Researcher: The target is TrmO, a tRNA (N6-threonylcarbamoyladenosine(37)-N6)-methyltransferase from Desulfarculus, or possibly one domain of it.

Target sequence: MEPIGVIHSGLSDTSQAPRQGREAGLLAQIEIFPPWRPGLEGLAPGRWLWVIYHFHLAGPPKLKVHPRRDPSRPLTGVFNTRSPRRPNPLALCLVRLEEVQDGLLTVRGLEAVEGTPVIDIKPYIPRLDQPGEDEA

Starting minibinder, 72 residues: QTIRELELEFMRSFAKKMREFAKKFAKERGAKFTNYSLEGVSPELEKKFYKELQGKAAELRKKFDKKIKENQ

Here is the predicted structure of the unmutated complex.
């Protein structure tokens, strides 16, 4: 599976990860490589996007973990977590599209290091992606 | 000029500067640079590449943060 692009992040390491407020999120850019740029047609600022990217620096898979790294909690399977140590180390992140120019998507809320490969992008569609409200 | 406008200007130039830095890193070592990665290099050189990218990104962000603080 080949990357379609790369992440340019203003945060260079995990110590610079955003300190989240309710509205906080740092800007980053997704560069789409030239062969795939026609696929950006119709994207507009203000849309929400799912970004699928590769934890290219992830360690070997670990199929069971203690949630929150707490040994008092029962082991759970990796697919019931967001751990990067999974068989195919893919990440899923919801971002807000701020600008599209010359194959560069400026987005808010992407928390990946500089050089992270992007595998795919999909629109967030509320009617499809939003779970129903919980009713008591 | 608003902080949002300054952030957007920074990000537009940021990707270009990072690409130029990455291309220069590869050229200095005779490595082929394709799709923001080095081809056929040792794991040691590949790790150094990512570390250098992270260092450059931090440098550029630090300059931007200083500029924002000085303009407030």
């Amino acid at each position: 599976m080949e990357p379609i692009g790369v992440i340019h992040s203003g945060l260079s390491d995990t110590s610079q990860a955003p300190r989240q407020g309710r509205e906080a999120g740092l800007l980053a850019q997704i560069e789409i490589f030239p062969p795939w740029r026609p696929g950006l047609e119709g994207l507009a600022p203000g849309r929400w996007l799912w970004v699928i990217y590769h934890f290219h620096l992830a360690g070997p898979p670990k199929l069971k973990v203690h949630p929150r790294r707490d040994p008092s909690r029962p082991l759970t399977g990796v697919f019931n977590t967001r751990s990067p140590r999974r068989p195919n180390p893919l990440a899923l992140c919801l971002v807000r599209l701020e600008e599209v120019q010359d194959g560069l998507l400026t987005v808010r809320g992407l928390e990946a290091v500089e050089g992270t490969p992007v595998i795919d992008i999909k629109p967030y569609i509320p009617r499809l992606d939003q779970p129903g409200e919980d009713e008591a | 000029q608003t902080i949002r406008e300054l952030e957007l200007e920074f990000m537009r130039s940021f990707a270009k500067k990072m690409r130029e830095f990455a291309k220069k890193f590869a050229k200095e070592r005779g490595a082929k640079f394709t799709n923001y990665s080095l081809e056929g290099v040792s794991p040691e050189l590949e790790k150094k590449f990512y570390k250098e990218l992270q260092g450059k990104a931090a440098e550029l962000r630090k300059k931007f943060d200083k500029k924002i603080k000085e303009n407030q």

Where does the binder sit?

Modeller: Its two helices and their connecting loop lie against a patch of target strands and loops that mixes nonpolar and charged side chains. Every structure and binding verdict here comes from prediction, not measurement. Each step mutates the working design, meaning the best one so far.

Researcher: A15E changes a helix 1 alanine resting against target H8 and L104. Is it worth pursuing for binding?

Modeller: No, it is predicted to bind worse. The variant has no reliable placement, but a larger, charged side chain probably fits this spot poorly.

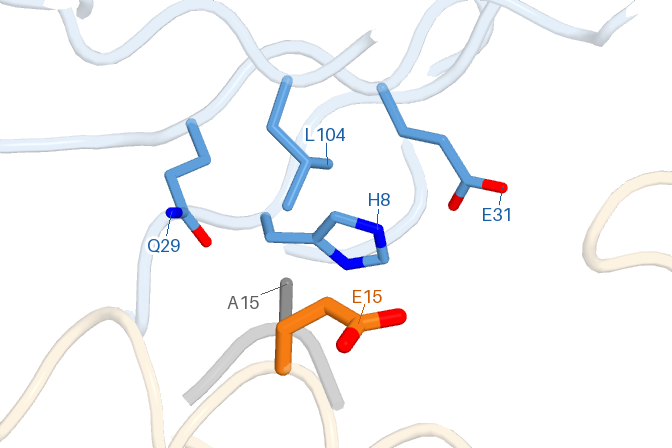
A15E near target H8 and L104, with the old side chain gray, the new one orange and target residues blue. Here and below, any dashes link polar atoms that lie close in one sampled model; a bond that most other predictions lack is treated as absent in the text.

Researcher: In N35G+A57M, the loop asparagine touches target F33 and the helix 2 alanine touches target E114. How does binding shift, if at all?

Modeller: It shifts downward in the prediction, and the pose is uncertain. Glycine may loosen the loop, or methionine may crowd the target.

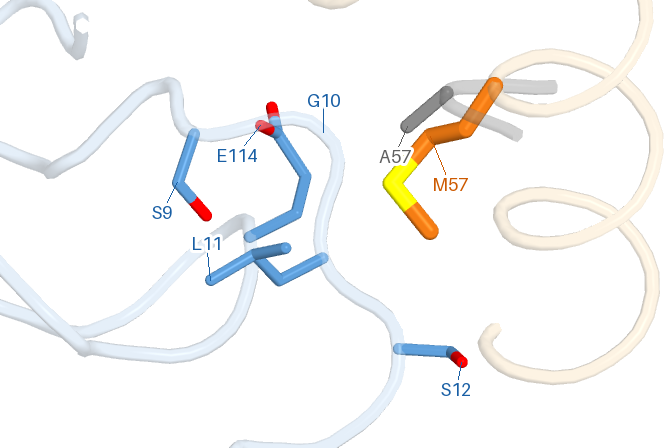
A57M beside target G10 and E114.

Researcher: Binder E7 touches target L27 and forms a salt bridge with target R108, while binder R12 pairs with target E99. Is E7L+R12K stronger, weaker or unchanged?

Modeller: Much weaker, as modelled, with no dependable contacts to read. Leucine cannot form a salt bridge, and lysine keeps the charge with less reach, so either could contribute.

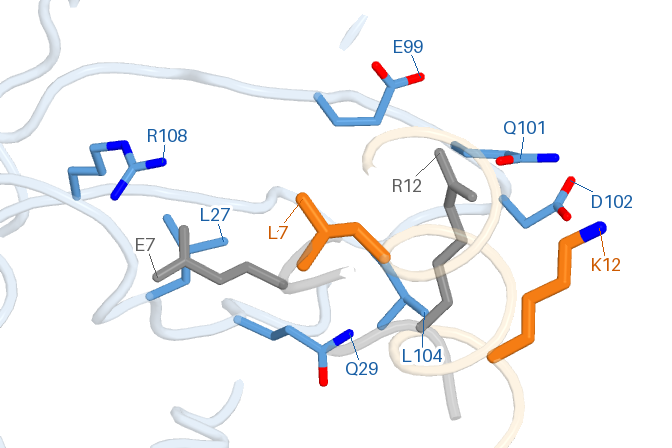
E7L+R12K with target L27, E99 and R108.

Researcher: E7I+M11Q changes that glutamate and a helix 1 methionine that lies on target L27, A28 and Q29, with a backbone hydrogen bond to Q29. Does the binder become less sticky?

Modeller: Yes, far less sticky by prediction, without a settled pose. Losing the charge at 7, putting a polar amide at 11, or both may be responsible.

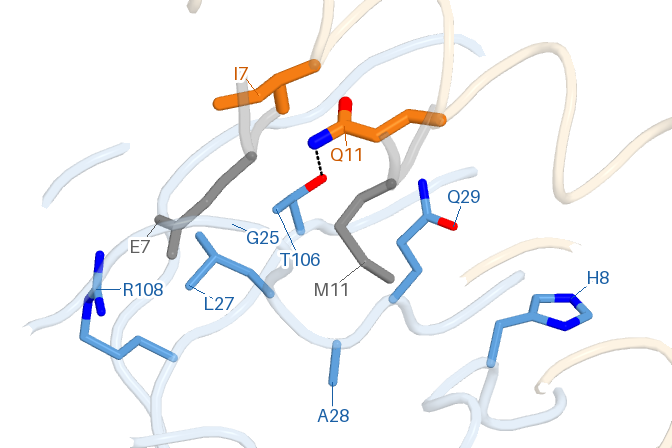
E7I+M11Q with target L27, Q29 and R108.

Researcher: The binder's loop residue Y36 covers target V6, H8, E114 and G115 and hydrogen-bonds to E114. Its R61, on helix 2, meets target G10 and L26. Would Y36N+R61M hurt the grip?

Modeller: Yes, the predicted grip weakens greatly. Placement is unclear, though asparagine seems too short to replace the ring, and methionine lacks arginine's polar tip.

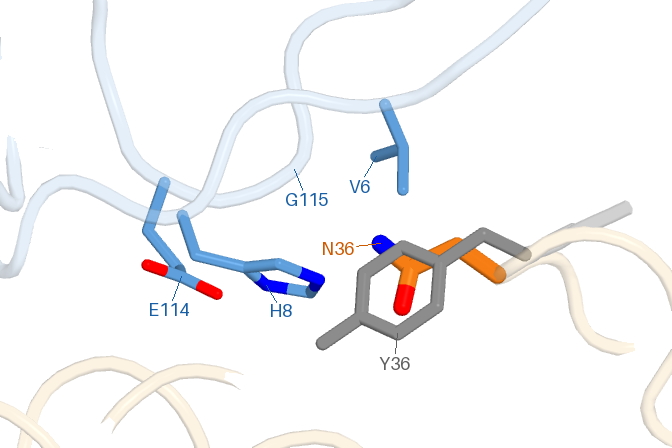
Y36N among target V6, H8, E114 and G115.

Researcher: S13G+K69A changes a residue on each helix, neither in steady contact with the target. Is it a poorer binder than the working design?

Modeller: No, it is predicted to be better, and it becomes the working design. Neither new residue makes steady contact either. Binder Y50 gains target L57 and binder Q54 gains target V113, while binder E7 leaves target L27. The effect may be indirect, and neither mutation can be credited alone.

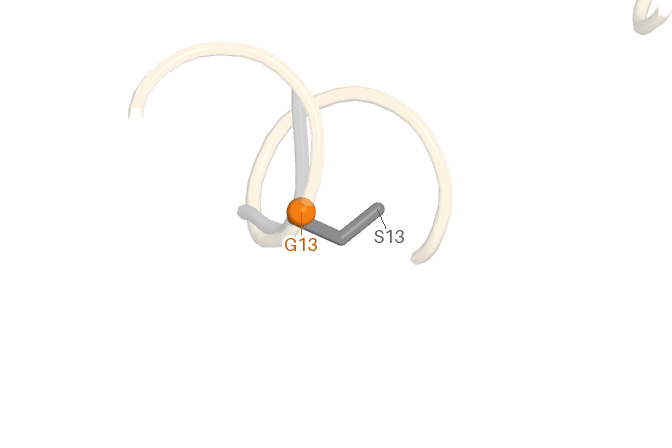
S13G, with no target residue close enough to draw.

Researcher: M11F+F14M changes the methionine on target L27, A28 and Q29, and a helix 1 ring on target H8, S9 and G10. Is it worth pursuing?

Modeller: No, computed binding is far worse. Binder F11 keeps those neighbours without the backbone hydrogen bond, and M14 reaches only target H8. Binder Y36 loses its hydrogen bond, and Q54 trades target V113 for S12. Thinner packing at 14 may contribute.

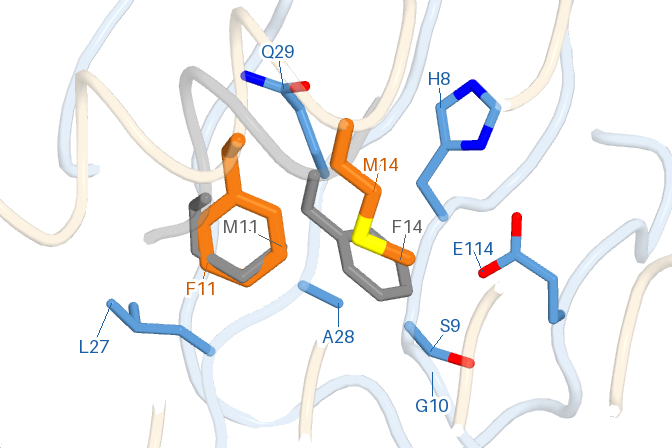
M11F+F14M with target H8, S9, G10 and L27.

Researcher: R12L+A57D replaces the arginine paired with target E99 and the alanine against target E114. Which way does binding move, if at all?

Modeller: Sharply downward, by prediction, with no trustworthy pose. Leucine removes a favorable charge, and aspartate would put an acid beside an acid, so both are plausible causes.

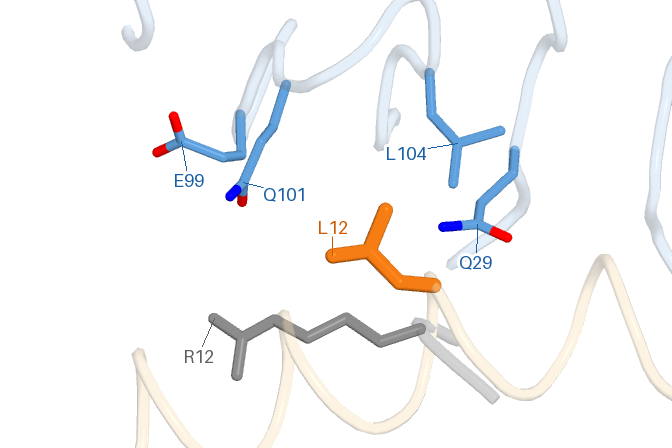
R12L near target Q29, E99 and L104.

Researcher: On helix 2, L53 only grazes target E114, and R61 now rests on target G10. Would you class L53Y+R61W as stronger, weaker or unchanged?

Modeller: Far weaker in the prediction. The large rings may be hard to accommodate, but the docking is too uncertain to tell.

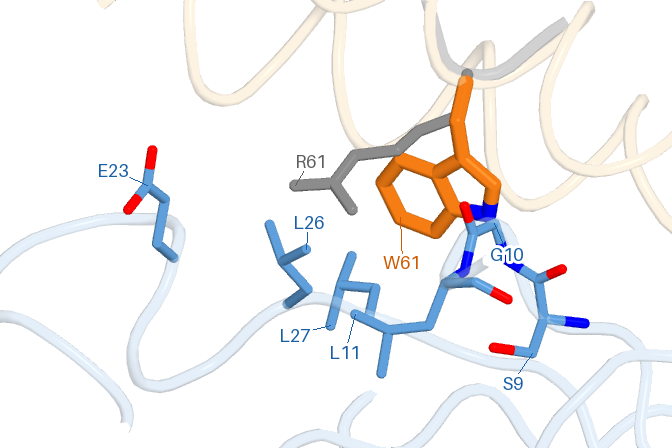
R61W laid onto the earlier design's pose, near target G10 and L26.

Researcher: M18H+N35L alters a helix 1 contact with target E114 and the loop contact with target F33. Is the binder less sticky?

Modeller: Yes, it is expected to be much less sticky. Binder H18 touches target H8 instead, and L35 keeps target F33. Binder E7, A57 and R61 gain contacts, but M11 and Y36 lose their hydrogen bonds, and Y36 leaves target G115. Those losses may outweigh the gains.

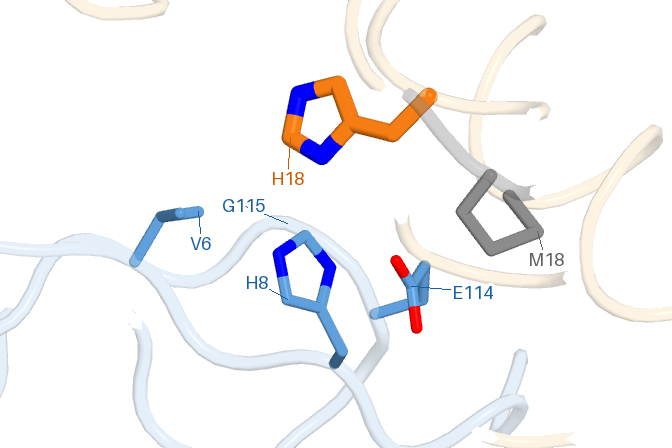
M18H near target H8 and E114.

Researcher: Would M11F alone, replacing the methionine on target L27, A28 and Q29, hurt the grip?

Modeller: Yes, modelled binding weakens greatly. The ring keeps methionine's contacts and adds target S9. However, binder F14 trades target S9 for E114, and binder Y36 loses its hydrogen bond and its contact with target G115. In this sequence, the ring may unsettle its neighbours.

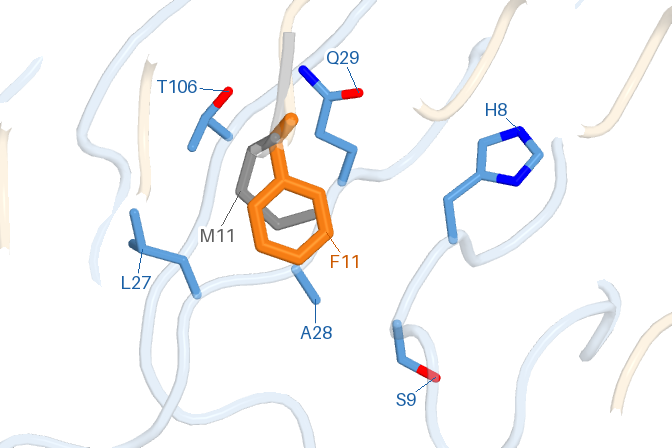
M11F against target S9, L27, A28 and Q29.

Researcher: I3L+Y36R changes a helix 1 isoleucine touching target R22 and the tyrosine spanning target V6, H8, E114 and G115. Is it a poorer binder?

Modeller: Yes, far poorer, as computed. Binder L3 has no lasting contact, and R36 touches only target F33. Binder E7 and M11 gain target L27 and T106 respectively. Losing the tyrosine's packing and hydrogen bond is a likely cost, though it is not isolated.

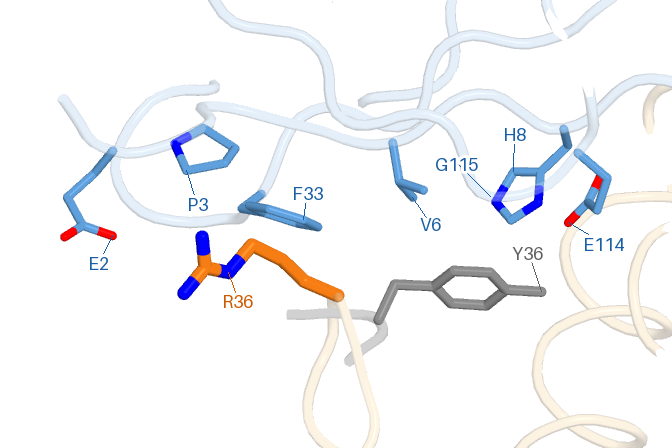
Y36R with target V6, H8, F33 and E114.

Researcher: M18Y+R61L replaces the methionine on target E114 and the arginine on target G10. Does it merit pursuing?

Modeller: No, predicted binding is far worse. No clear arrangement emerges, so contacts cannot explain the drop.

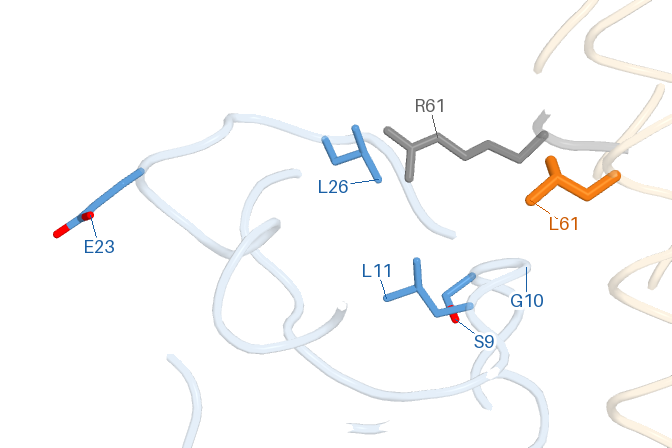
R61L near target G10 and L26.

Researcher: L8F enlarges a helix 1 leucine lying against target L27. Does binding shift?

Modeller: It is predicted to shift downward. The ring keeps target L27 and adds E98 and T106, but binder R4 loses its salt bridge to target E98. The extra packing may come at that pair's expense.

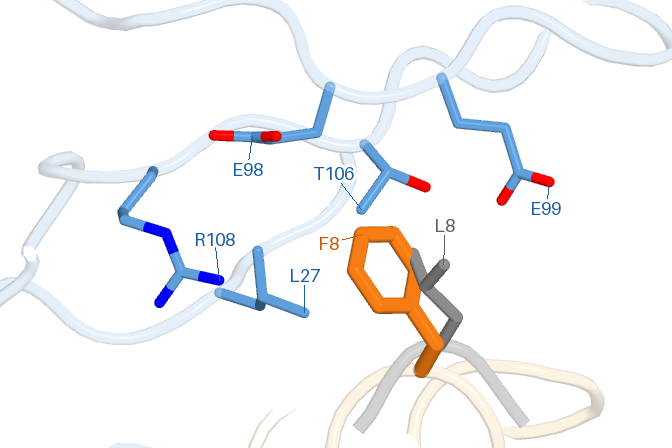
L8F beside target L27, E98 and T106.

Researcher: L6I+M11F changes a helix 1 leucine with no steady contact and the methionine on target L27, A28 and Q29. Stronger, weaker or no change?

Modeller: Stronger by prediction, so both mutations carry forward. Binder I6 makes no steady contact, while F11 adds target S9 and lacks the backbone hydrogen bond. Binder E7 regains target L27 as L8 loses it, Q54 gains target S12, F14 trades target S9 for E114, and R12 loses its salt bridge. Since M11F alone fares so badly, L6I appears to make the difference, but the contacts do not show how.

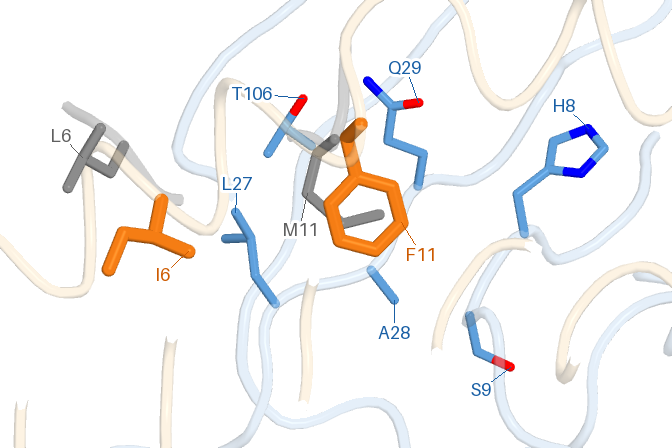
L6I+M11F with target S9, L27, A28 and Q29.

Researcher: R19, on helix 1, forms a salt bridge with target E31, and Q54, on helix 2, touches target S12 and V113. Does R19Y+Q54F make the binder less sticky?

Modeller: Yes, far less sticky as modelled, and its position is unresolved. Tyrosine gives up the charge pairing, and phenylalanine may fit poorly against the target's loops.

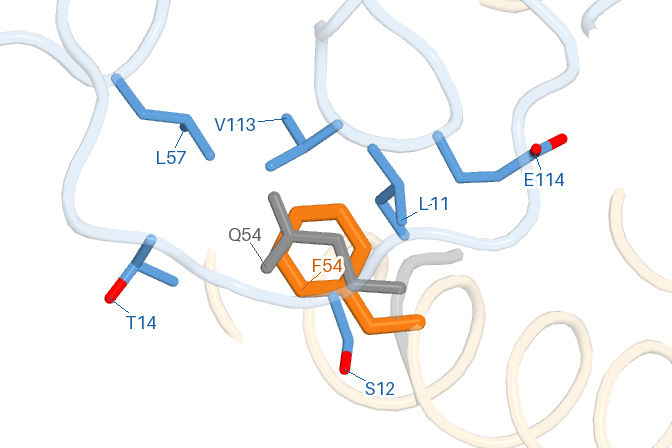
Q54F near target S12 and V113.

Researcher: F11V shrinks the side chain lying on target S9, L27, A28 and Q29. Would that hurt the grip?

Modeller: No, it is expected to improve it, and valine joins the working design. It keeps all those neighbours except S9, to which binder F14 returns from target E114. Binder R12's salt bridge and Y36's hydrogen bond form, though A15 leaves target L104 and Q54 leaves target S12. A compact nonpolar residue probably covers the patch while letting its neighbours settle.

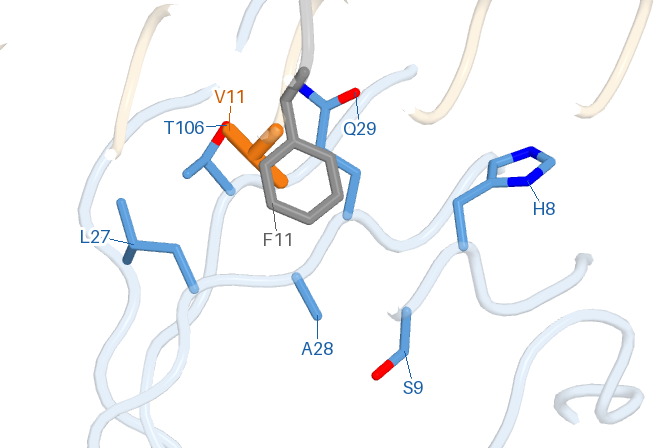
F11V against target L27, A28 and Q29.

Researcher: A57G removes the methyl group touching target E114. Is this a poorer binder than the working design?

Modeller: Yes, poorer in the prediction. Glycine only brushes target G10 and E114. Binder F14, A15 and M18 gain contacts, but V11 loses target A28, F14 loses target S9, and Y36's hydrogen bond goes. The methyl may both support the helix and set its spacing from the target.

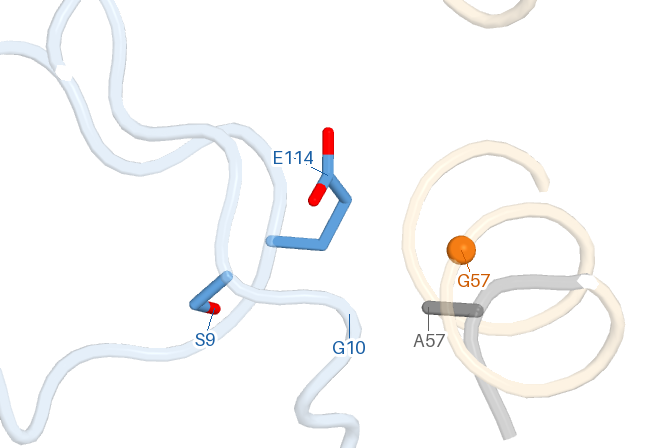
A57G beside target S9, G10 and E114.

Researcher: Which design is best overall?

Modeller: The one carrying L6I+M11V+S13G+K69A. It is predicted to bind far better than the start, with a confidently modelled interface.

Its sequence: QTIREIELEFVRGFAKKMREFAKKFAKERGAKFTNYSLEGVSPELEKKFYKELQGKAAELRKKFDKKIAENQ

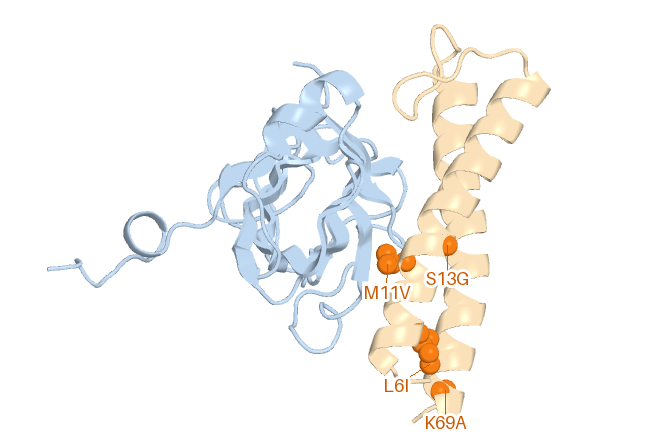
The final complex, with the target pale blue, the binder pale orange and side chains that differ from the start as orange spheres.

Researcher: What does this target want from a binder?

Modeller: The predictions favor a nonpolar centre: valine at 11 on target L27, A28 and Q29, phenylalanine at 14 on target H8, S9 and G10, and methionine at 18 against target E114. They also favor a loop tyrosine at 36 that covers target V6 and H8 and hydrogen-bonds to E114.

Around that centre, they favor complementary charges, with binder R4, E7, R12 and R19 facing target E98, R108, E99 and E31 respectively, and binder R61 bonding to the target's G10 backbone. Much of this rests on paired mutations or contacts alone, so individual contributions remain uncertain.

Single mutations support leucine over phenylalanine at 8, alanine over glutamate at 15, and alanine over glycine at 57. The predictions generally discourage removing salt bridges, placing acids at those alanines, or adding bulky rings, although phenylalanine at 11 depends on the surrounding sequence. Positions without steady target contact deserve attention too, since changing them can improve predicted binding.